# Mutations in a minibinder against a DUF3785 domain-containing protein

The binder covers a tyrosine-rich stretch of β-strands on its target, a DUF3785 domain-containing protein from Clostridium. Glutamates lie among the aromatic and aliphatic side chains of this surface, and loops and a helix border it.

Target sequence: MIYKFKFEDKEYTLEEENLEYFANDENEELQEFDTEKVLELLSNSNEAEFQNAYYESCCSNCRAGKEEKKKVFDFLEFYFYAYGKNNKFITSSIDNQYDKKSFTRLNREGIVDKSYLVTVIVCKNCGMYSIEVEEFEL

Starting binder, 70 residues: GKYVTGELVAELEYKGKTYPVEFTYEAPEDNEDLDYDEYRLSFYIPNPKEVAQSPKDIRKLFVKALKEQQ

Computed backbone of the complex, before any changes:
């Protein structure tokens, strides 16, 4: 699976070969949810809008900004929510499977019982990317 | 639909200093099942070139602060 997007006239390609890491929640790991699923969700949604993010540490791959002695380092970030039931992925905030019902509605209906914040982090310079998943109560 | 608007200030700790984060937000008035992440949000943090700013962390700060007002 490959996902492409543009930001400020630069094209970024997210695929297996340029993934730095995928970090699932340490305590409440979301099952049936991996990089391939994330790329699939991004490709199908057309709702992803990456934003500038500024982190304390430079990209571990290209280290852009390190020689210039920057205080913060340039990344692109997009976050969305994944919803699970019994620690297994069911749907997401960018998936239209359940008619875009909110977590609150899906939870009341017994369809999901947990929400996870999913963060896609892209180095603005070299395009290496990472995915972080953590439980986040909505 | 109509929107309810609001403002709040939360505190962001960064490298031993505390920065005010000023939020302005809008939410649909008639959505009984509204999640906090469905609020439209704008924010201001002083000294943007010296403070790490992760969109997801700022959203988390907003949700926490909003819940604490209820």
């Amino acid at each position: 699976m490959i996902y492409k997007f543009k930001f400020e006239d630069k094209e970024y390609t997210l695929e297996e070969e340029n993934l730095e890491y995928f970090a699932n929640d340490e305590n409440e790991e979301l099952q049936e949810f991996d990089t391939e699923k994330v790329l699939e969700l991004l490709s199908n949604s057309n709702e992803a809008e990456f934003q500038n993010a500024y982190y304390e540490s430079c990209c571990s791959n290209c280290r852009a900004g390190k020689e210039e002695k920057k205080k913060v380092f340039d990344f692109l970030e997009f976050y969305f929510y994944a919803y699970g039931k019994n620690n297994k992925f069911i749907t997401s905030s960018i998936d239209n499977q359940y008619d875009k019902k909110s977590f609150t509605r899906l939870n009341r209906e017994g369809i999901v019982d947990k929400s996870y914040l999913v963060t896609v982090i892209v180095c603005k310079n070299c395009g290496m990317y990472s995915i972080e998943v953590e439980e986040f109560e909505l | 639909g109509k929107y309810v608007t609001g403002e709040l200030v939360a505190e962001l700790e960064y490298k031993g200093k505390t920065y005010p984060v000023e939020f302005t937000y809008e939410a649909p008035e008639d959505n009984e099942d509204l999640d906090y992440d469905e609020y439209r949000l704008s924010f201001y943090i002083p000294n943007p070139k010296e403070v790490a700013q992760s969109p997801k962390d700022i959203r988390k700060l907003f949700v926490k602060a909003l819940k604490e007002q209820q």

Every structure and binding outcome described here comes from prediction rather than measurement. Each step mutates the template, meaning the best design so far.

At the start, the binder's helix sets P55, K56, R59 and K60 against the target's strands, while a binder loop carrying D33 and D35 meets the target around S102.

## Y14D/D37E/K56E

Next to the template, this variant is predicted to bind far worse. In the template, binder Y14 touches target E56, binder D37 touches target Y81, and binder K56 lies across target E77, Y79, L117 and T119. The variant cannot be placed reliably, so its contacts are unknown. Repulsion between the new glutamate at 56 and nearby target glutamates is plausible, but the mutations cannot be separated.

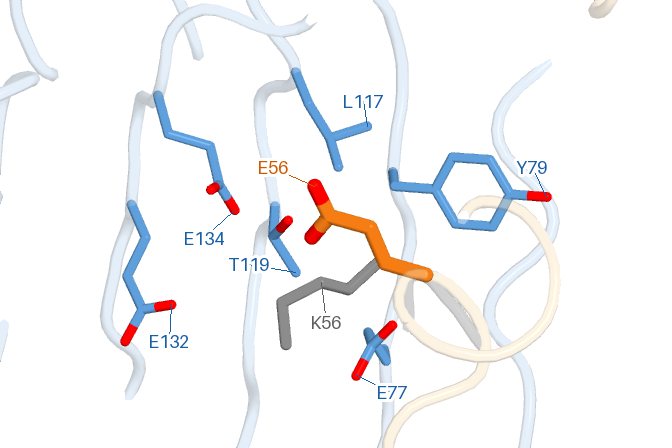
K56E, with the variant laid onto the template's pose, is shown near target E77, Y79, L117, T119, E132 and E134 (old side chain gray, new orange, target blue). In every panel, a dashed line is a polar contact in that particular model; the text counts only contacts that most of the models share.

## K49E

Carrying K49E, the binder is expected to bind about as before. The lysine only grazes target V72, and the glutamate grazes K71 and V72, which probably explains why charge reversal is tolerated. The template keeps K49.

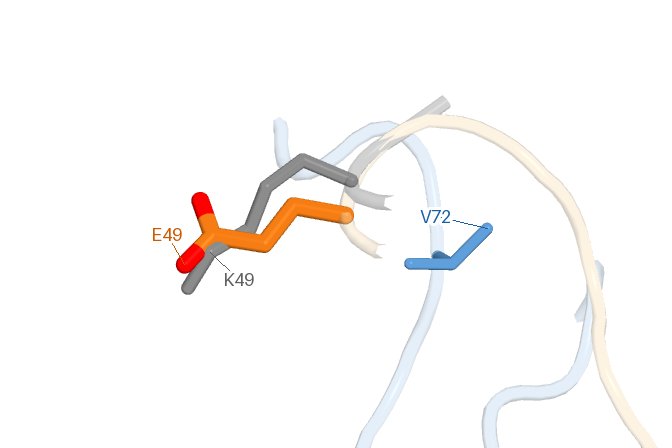
K49E is shown beside target V72.

## Y36F/Q53S/V63K

Y36F/Q53S/V63K is a predicted loss for binding. Binder F36 gains packing against target Y81, F136 and L138. Binder S53 keeps the backbone hydrogen bond with target Y54 but loses the packing there, and K63 trades contact with target F136 for a hydrogen bond to the E137 backbone. Binder K56 also stops packing against target E77 and Y79. These losses may together outweigh the new aromatic contacts.

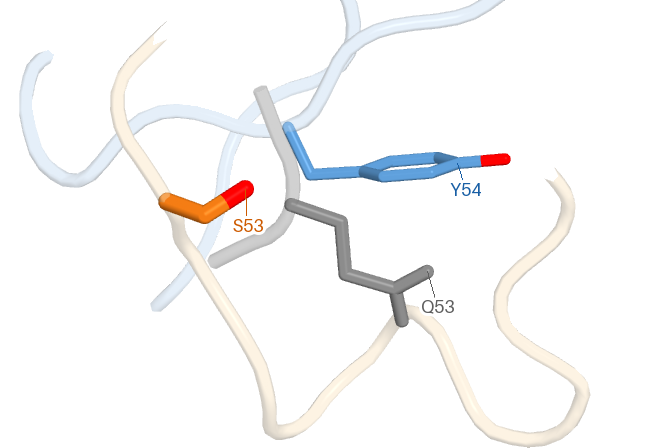
Q53S is shown beside target Y54.

## E50D

After E50D, computed affinity is about level with the template. Either acid merely brushes target K71 and V72, so shortening this loop side chain seems to remove little. The template keeps E50.

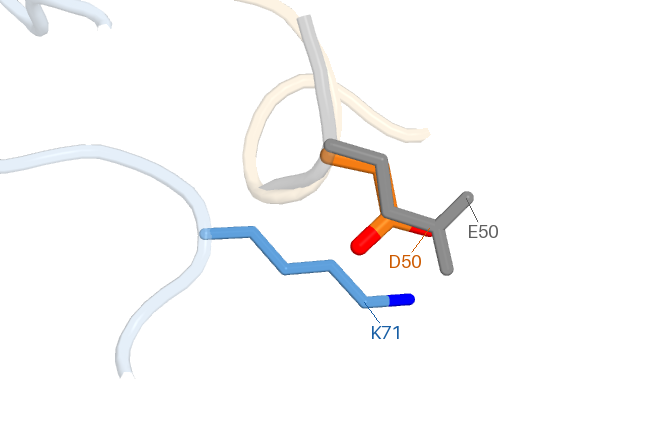
E50D is shown beside target K71.

## E38L

Once E38L is introduced, the design is predicted to bind more tightly. Leucine rests against target S102, which the glutamate scarcely reaches. Neighbouring binder D37 gains contact with S102 and a hydrogen bond to the target F103 backbone, while D35 gives up its bonds to the F103 and T104 backbone. A nonpolar side chain appears to seat this acidic loop better. E38L enters the template.

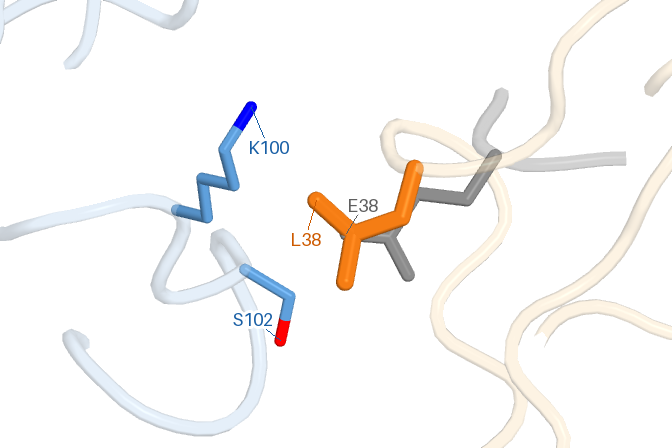
E38L is shown with target K100 and S102.

## Y36E/P55A/R59L

The main effect of Y36E/P55A/R59L is to weaken the modelled interaction. Binder E36 loses the tyrosine's packing against target L138, and A55 loses the proline's contacts with target Q51 and A53. Binder L59 drops a hydrogen bond to target Y81 but reaches L117 and F136. Hydrogen bonds from binder S54 and K56 to target E77 also disappear, suggesting a loosened helix start, though no single mutation can be blamed.

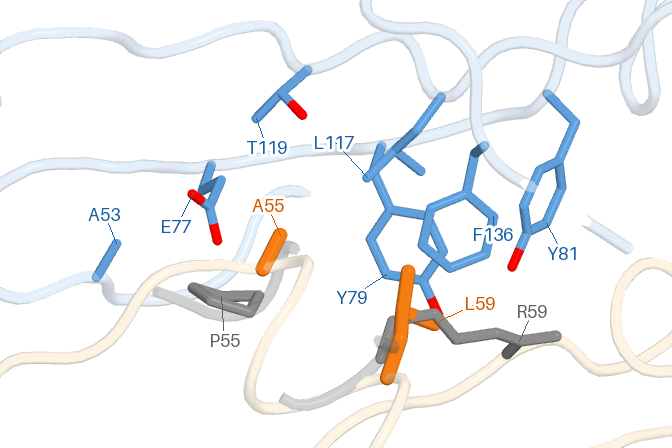
P55A and R59L are shown with target A53, E77, Y79, Y81, L117, T119 and F136.

## V4I

Compared with the template, the V4I variant is predicted to bind about equally well. Neither residue at this strand position makes lasting contact with the target, and the mutation is not kept.

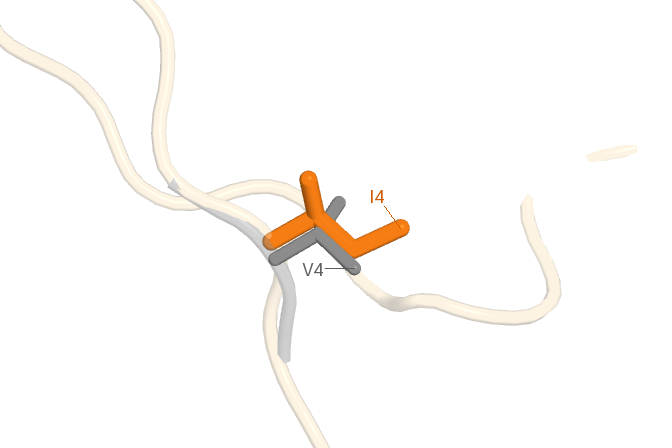
V4I is shown with no target residue near enough to draw.

## P55K

With P55K, the binder is expected to bind far less readily. Lysine hydrogen-bonds to target Q51 and, through its backbone, to E77, but loses contact with A53. Binder S54 loses its bond to E77, and binder K56 and K60 lose packing against target Y79 and L117, respectively. Compact, rigid proline suits the start of a helix, and a long, flexible replacement probably unsettles its neighbours.

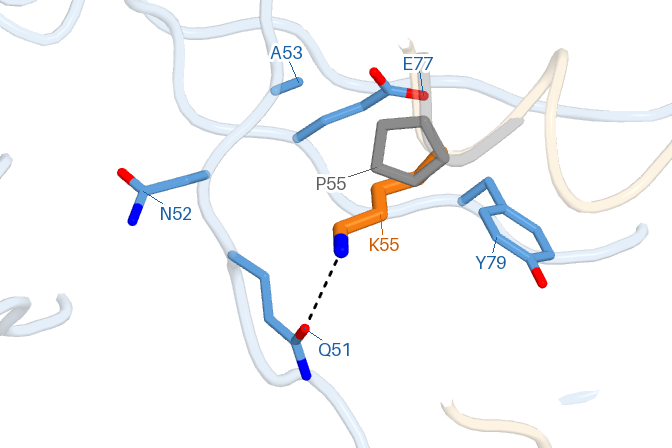
P55K is shown with target Q51, N52, A53, E77 and Y79.

## D37Q

D37Q is a computed loss for binding. In the template, D37 hydrogen-bonds to target Y83 and the F103 backbone and touches Y81, S102 and L138. Glutamine retains only the Y81 contact. The short carboxylate seems well placed to accept hydrogen bonds that the longer amide misses.

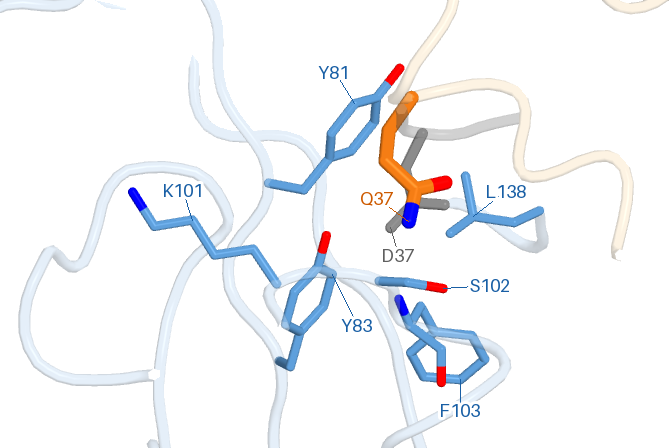
D37Q is shown with target Y81, Y83, K101, S102, F103 and L138.

## V63A

After V63A, predicted affinity falls below that of the template. Valine contacts target F136, whereas alanine touches L138, and binder K67 loses its hold on target E137 and L138. The smaller side chain probably covers this nonpolar patch less well.

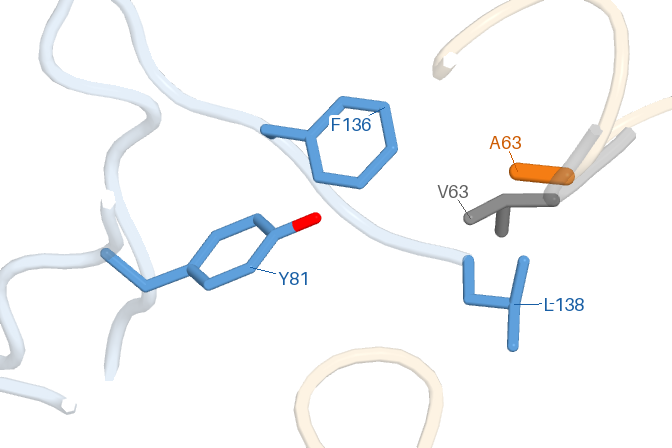
V63A is shown with target Y81, F136 and L138.

## K60Y

Once K60Y is introduced, the design becomes a far weaker binder in the prediction. Tyrosine still touches target F136 but loses the salt bridge with E134 and the packing against L117. Farther along the helix, binder V63 and K67 lose contacts too. Lysine likely fits because it offers both a hydrocarbon stem for packing and a charge for the glutamate.

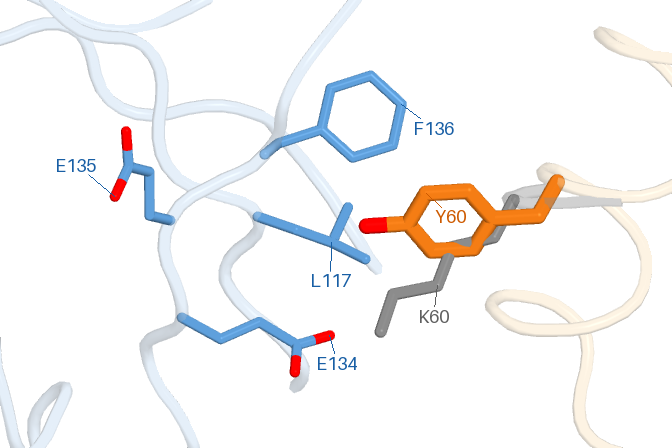
K60Y is shown with target L117, E134, E135 and F136.

## Y36L/Q53W/K67R

The net effect of Y36L/Q53W/K67R is to strengthen the predicted interaction. Binder W53 preserves both the backbone hydrogen bond and the packing with target Y54, and R67 preserves the bond to the target E137 backbone. Neither L36 nor R67 keeps the earlier packing against target L138, but binder A52 and S54 gain contact with target E56 and Y55, respectively. The broad indole may help seat this loop, although its contribution is not isolated. All three mutations enter the template.

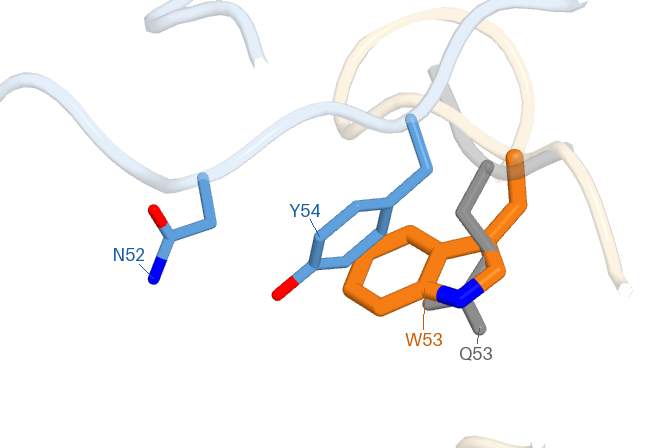
Q53W is shown with target N52 and Y54.

## Y14H

Next to the template, the Y14H variant is computed to bind worse. Tyrosine hydrogen-bonds to target E56, while histidine only rests against it. The shorter side chain presumably lacks the reach of the tyrosine hydroxyl.

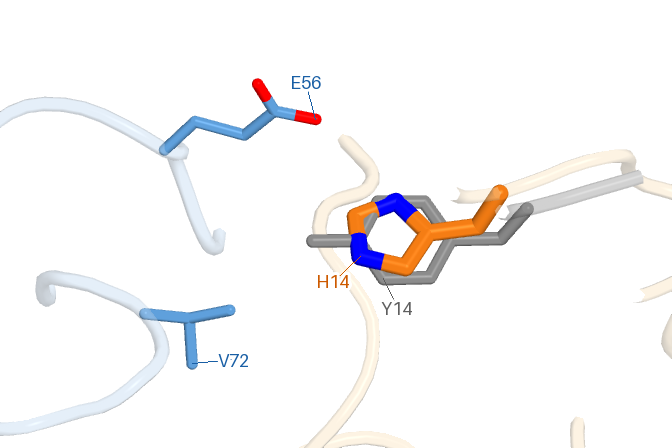
Y14H is shown with target E56 and V72.

## L38D

Carrying L38D, the binder is expected to bind less readily. Aspartate loses the packing against target S102 and finds no stable partner, while binder D33 and D35 rearrange their contacts. Both acids tried here fare worse than leucine, which supports a preference for nonpolar packing.

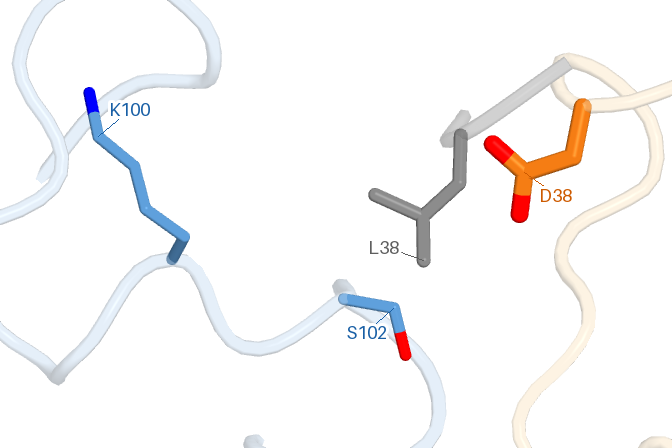
L38D is shown with target K100 and S102.

## R59M

R59M is a predicted gain for binding. Arginine touches target Y79 and hydrogen-bonds to Y81, whereas methionine nestles among Y79, Y81, L117 and F136. Binder K56 regains its backbone bond to target E77, although V63 leaves target F136. A flexible hydrophobic chain appears to suit this largely aromatic patch better than a charged one. R59M enters the template.

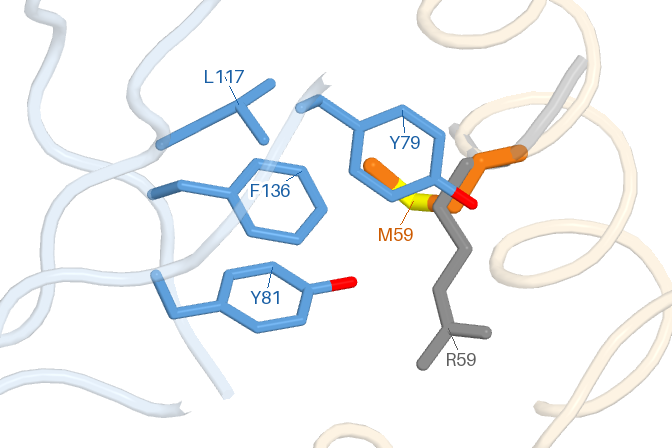
R59M is shown with target Y79, Y81, L117 and F136.

## L38D/K56R/M59Q

After L38D/K56R/M59Q, the binder shows a large loss in predicted affinity. Binder D38 again loses target S102. Binder R56 adds a salt bridge with target E134 but stops packing against E77 and Y79, and Q59 hydrogen-bonds to target Y79 and Y81 while leaving L117 and F136. L38D is unfavorable alone, and reduced packing along the helix may add to its cost.

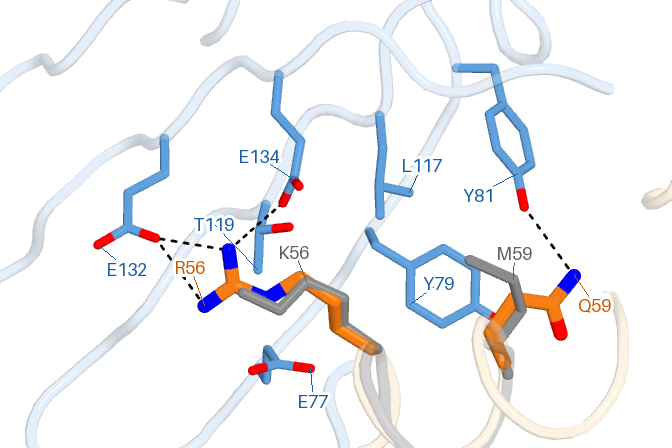
K56R and M59Q are shown with target E77, Y79, Y81, L117, T119, E132 and E134.

## Y36L/E38L/Q53W/R59M/K67R

The best design carries these five mutations and is predicted to bind far better than the starting binder.

Final sequence: GKYVTGELVAELEYKGKTYPVEFTYEAPEDNEDLDLDLYRLSFYIPNPKEVAWSPKDIMKLFVKALREQQ

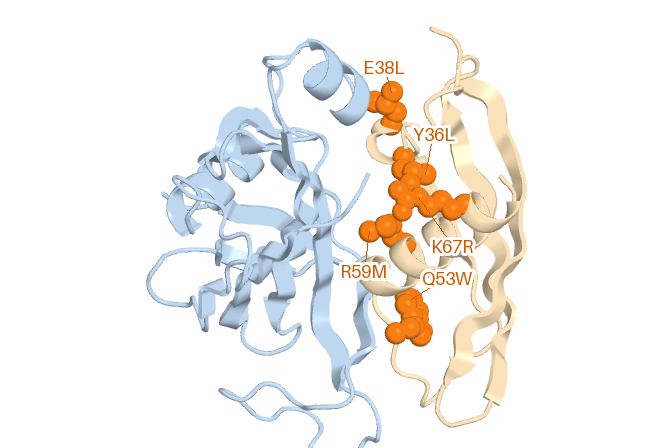
The final complex is shown with the target pale blue, the binder pale orange and the mutated side chains as orange spheres.

The predictions favor a helix that covers the target's nonpolar patch and pairs with the adjacent glutamates. Binder P55 starts it against target A53 and Y79, and hydrophobic M59 sits among target Y79, Y81, L117 and F136. Binder K56 and K60 combine packing with salt bridges to target E132 and E134, respectively.

Outside the helix, they favor a short carboxylate at 37 for target Y83 and F103, leucine at 38 against target S102, and tyrosine at 14 reaching target E56. Binder W53 and R67 bond to the target backbone, but are supported only jointly with L36.

The predictions disfavor lysine at 55 and tyrosine at 60 strongly, and also acids at 38, glutamine at 37, histidine at 14 and, at least alongside R59, alanine at 63. Extra polar contacts are generally a poor predicted trade for lost packing along the helix.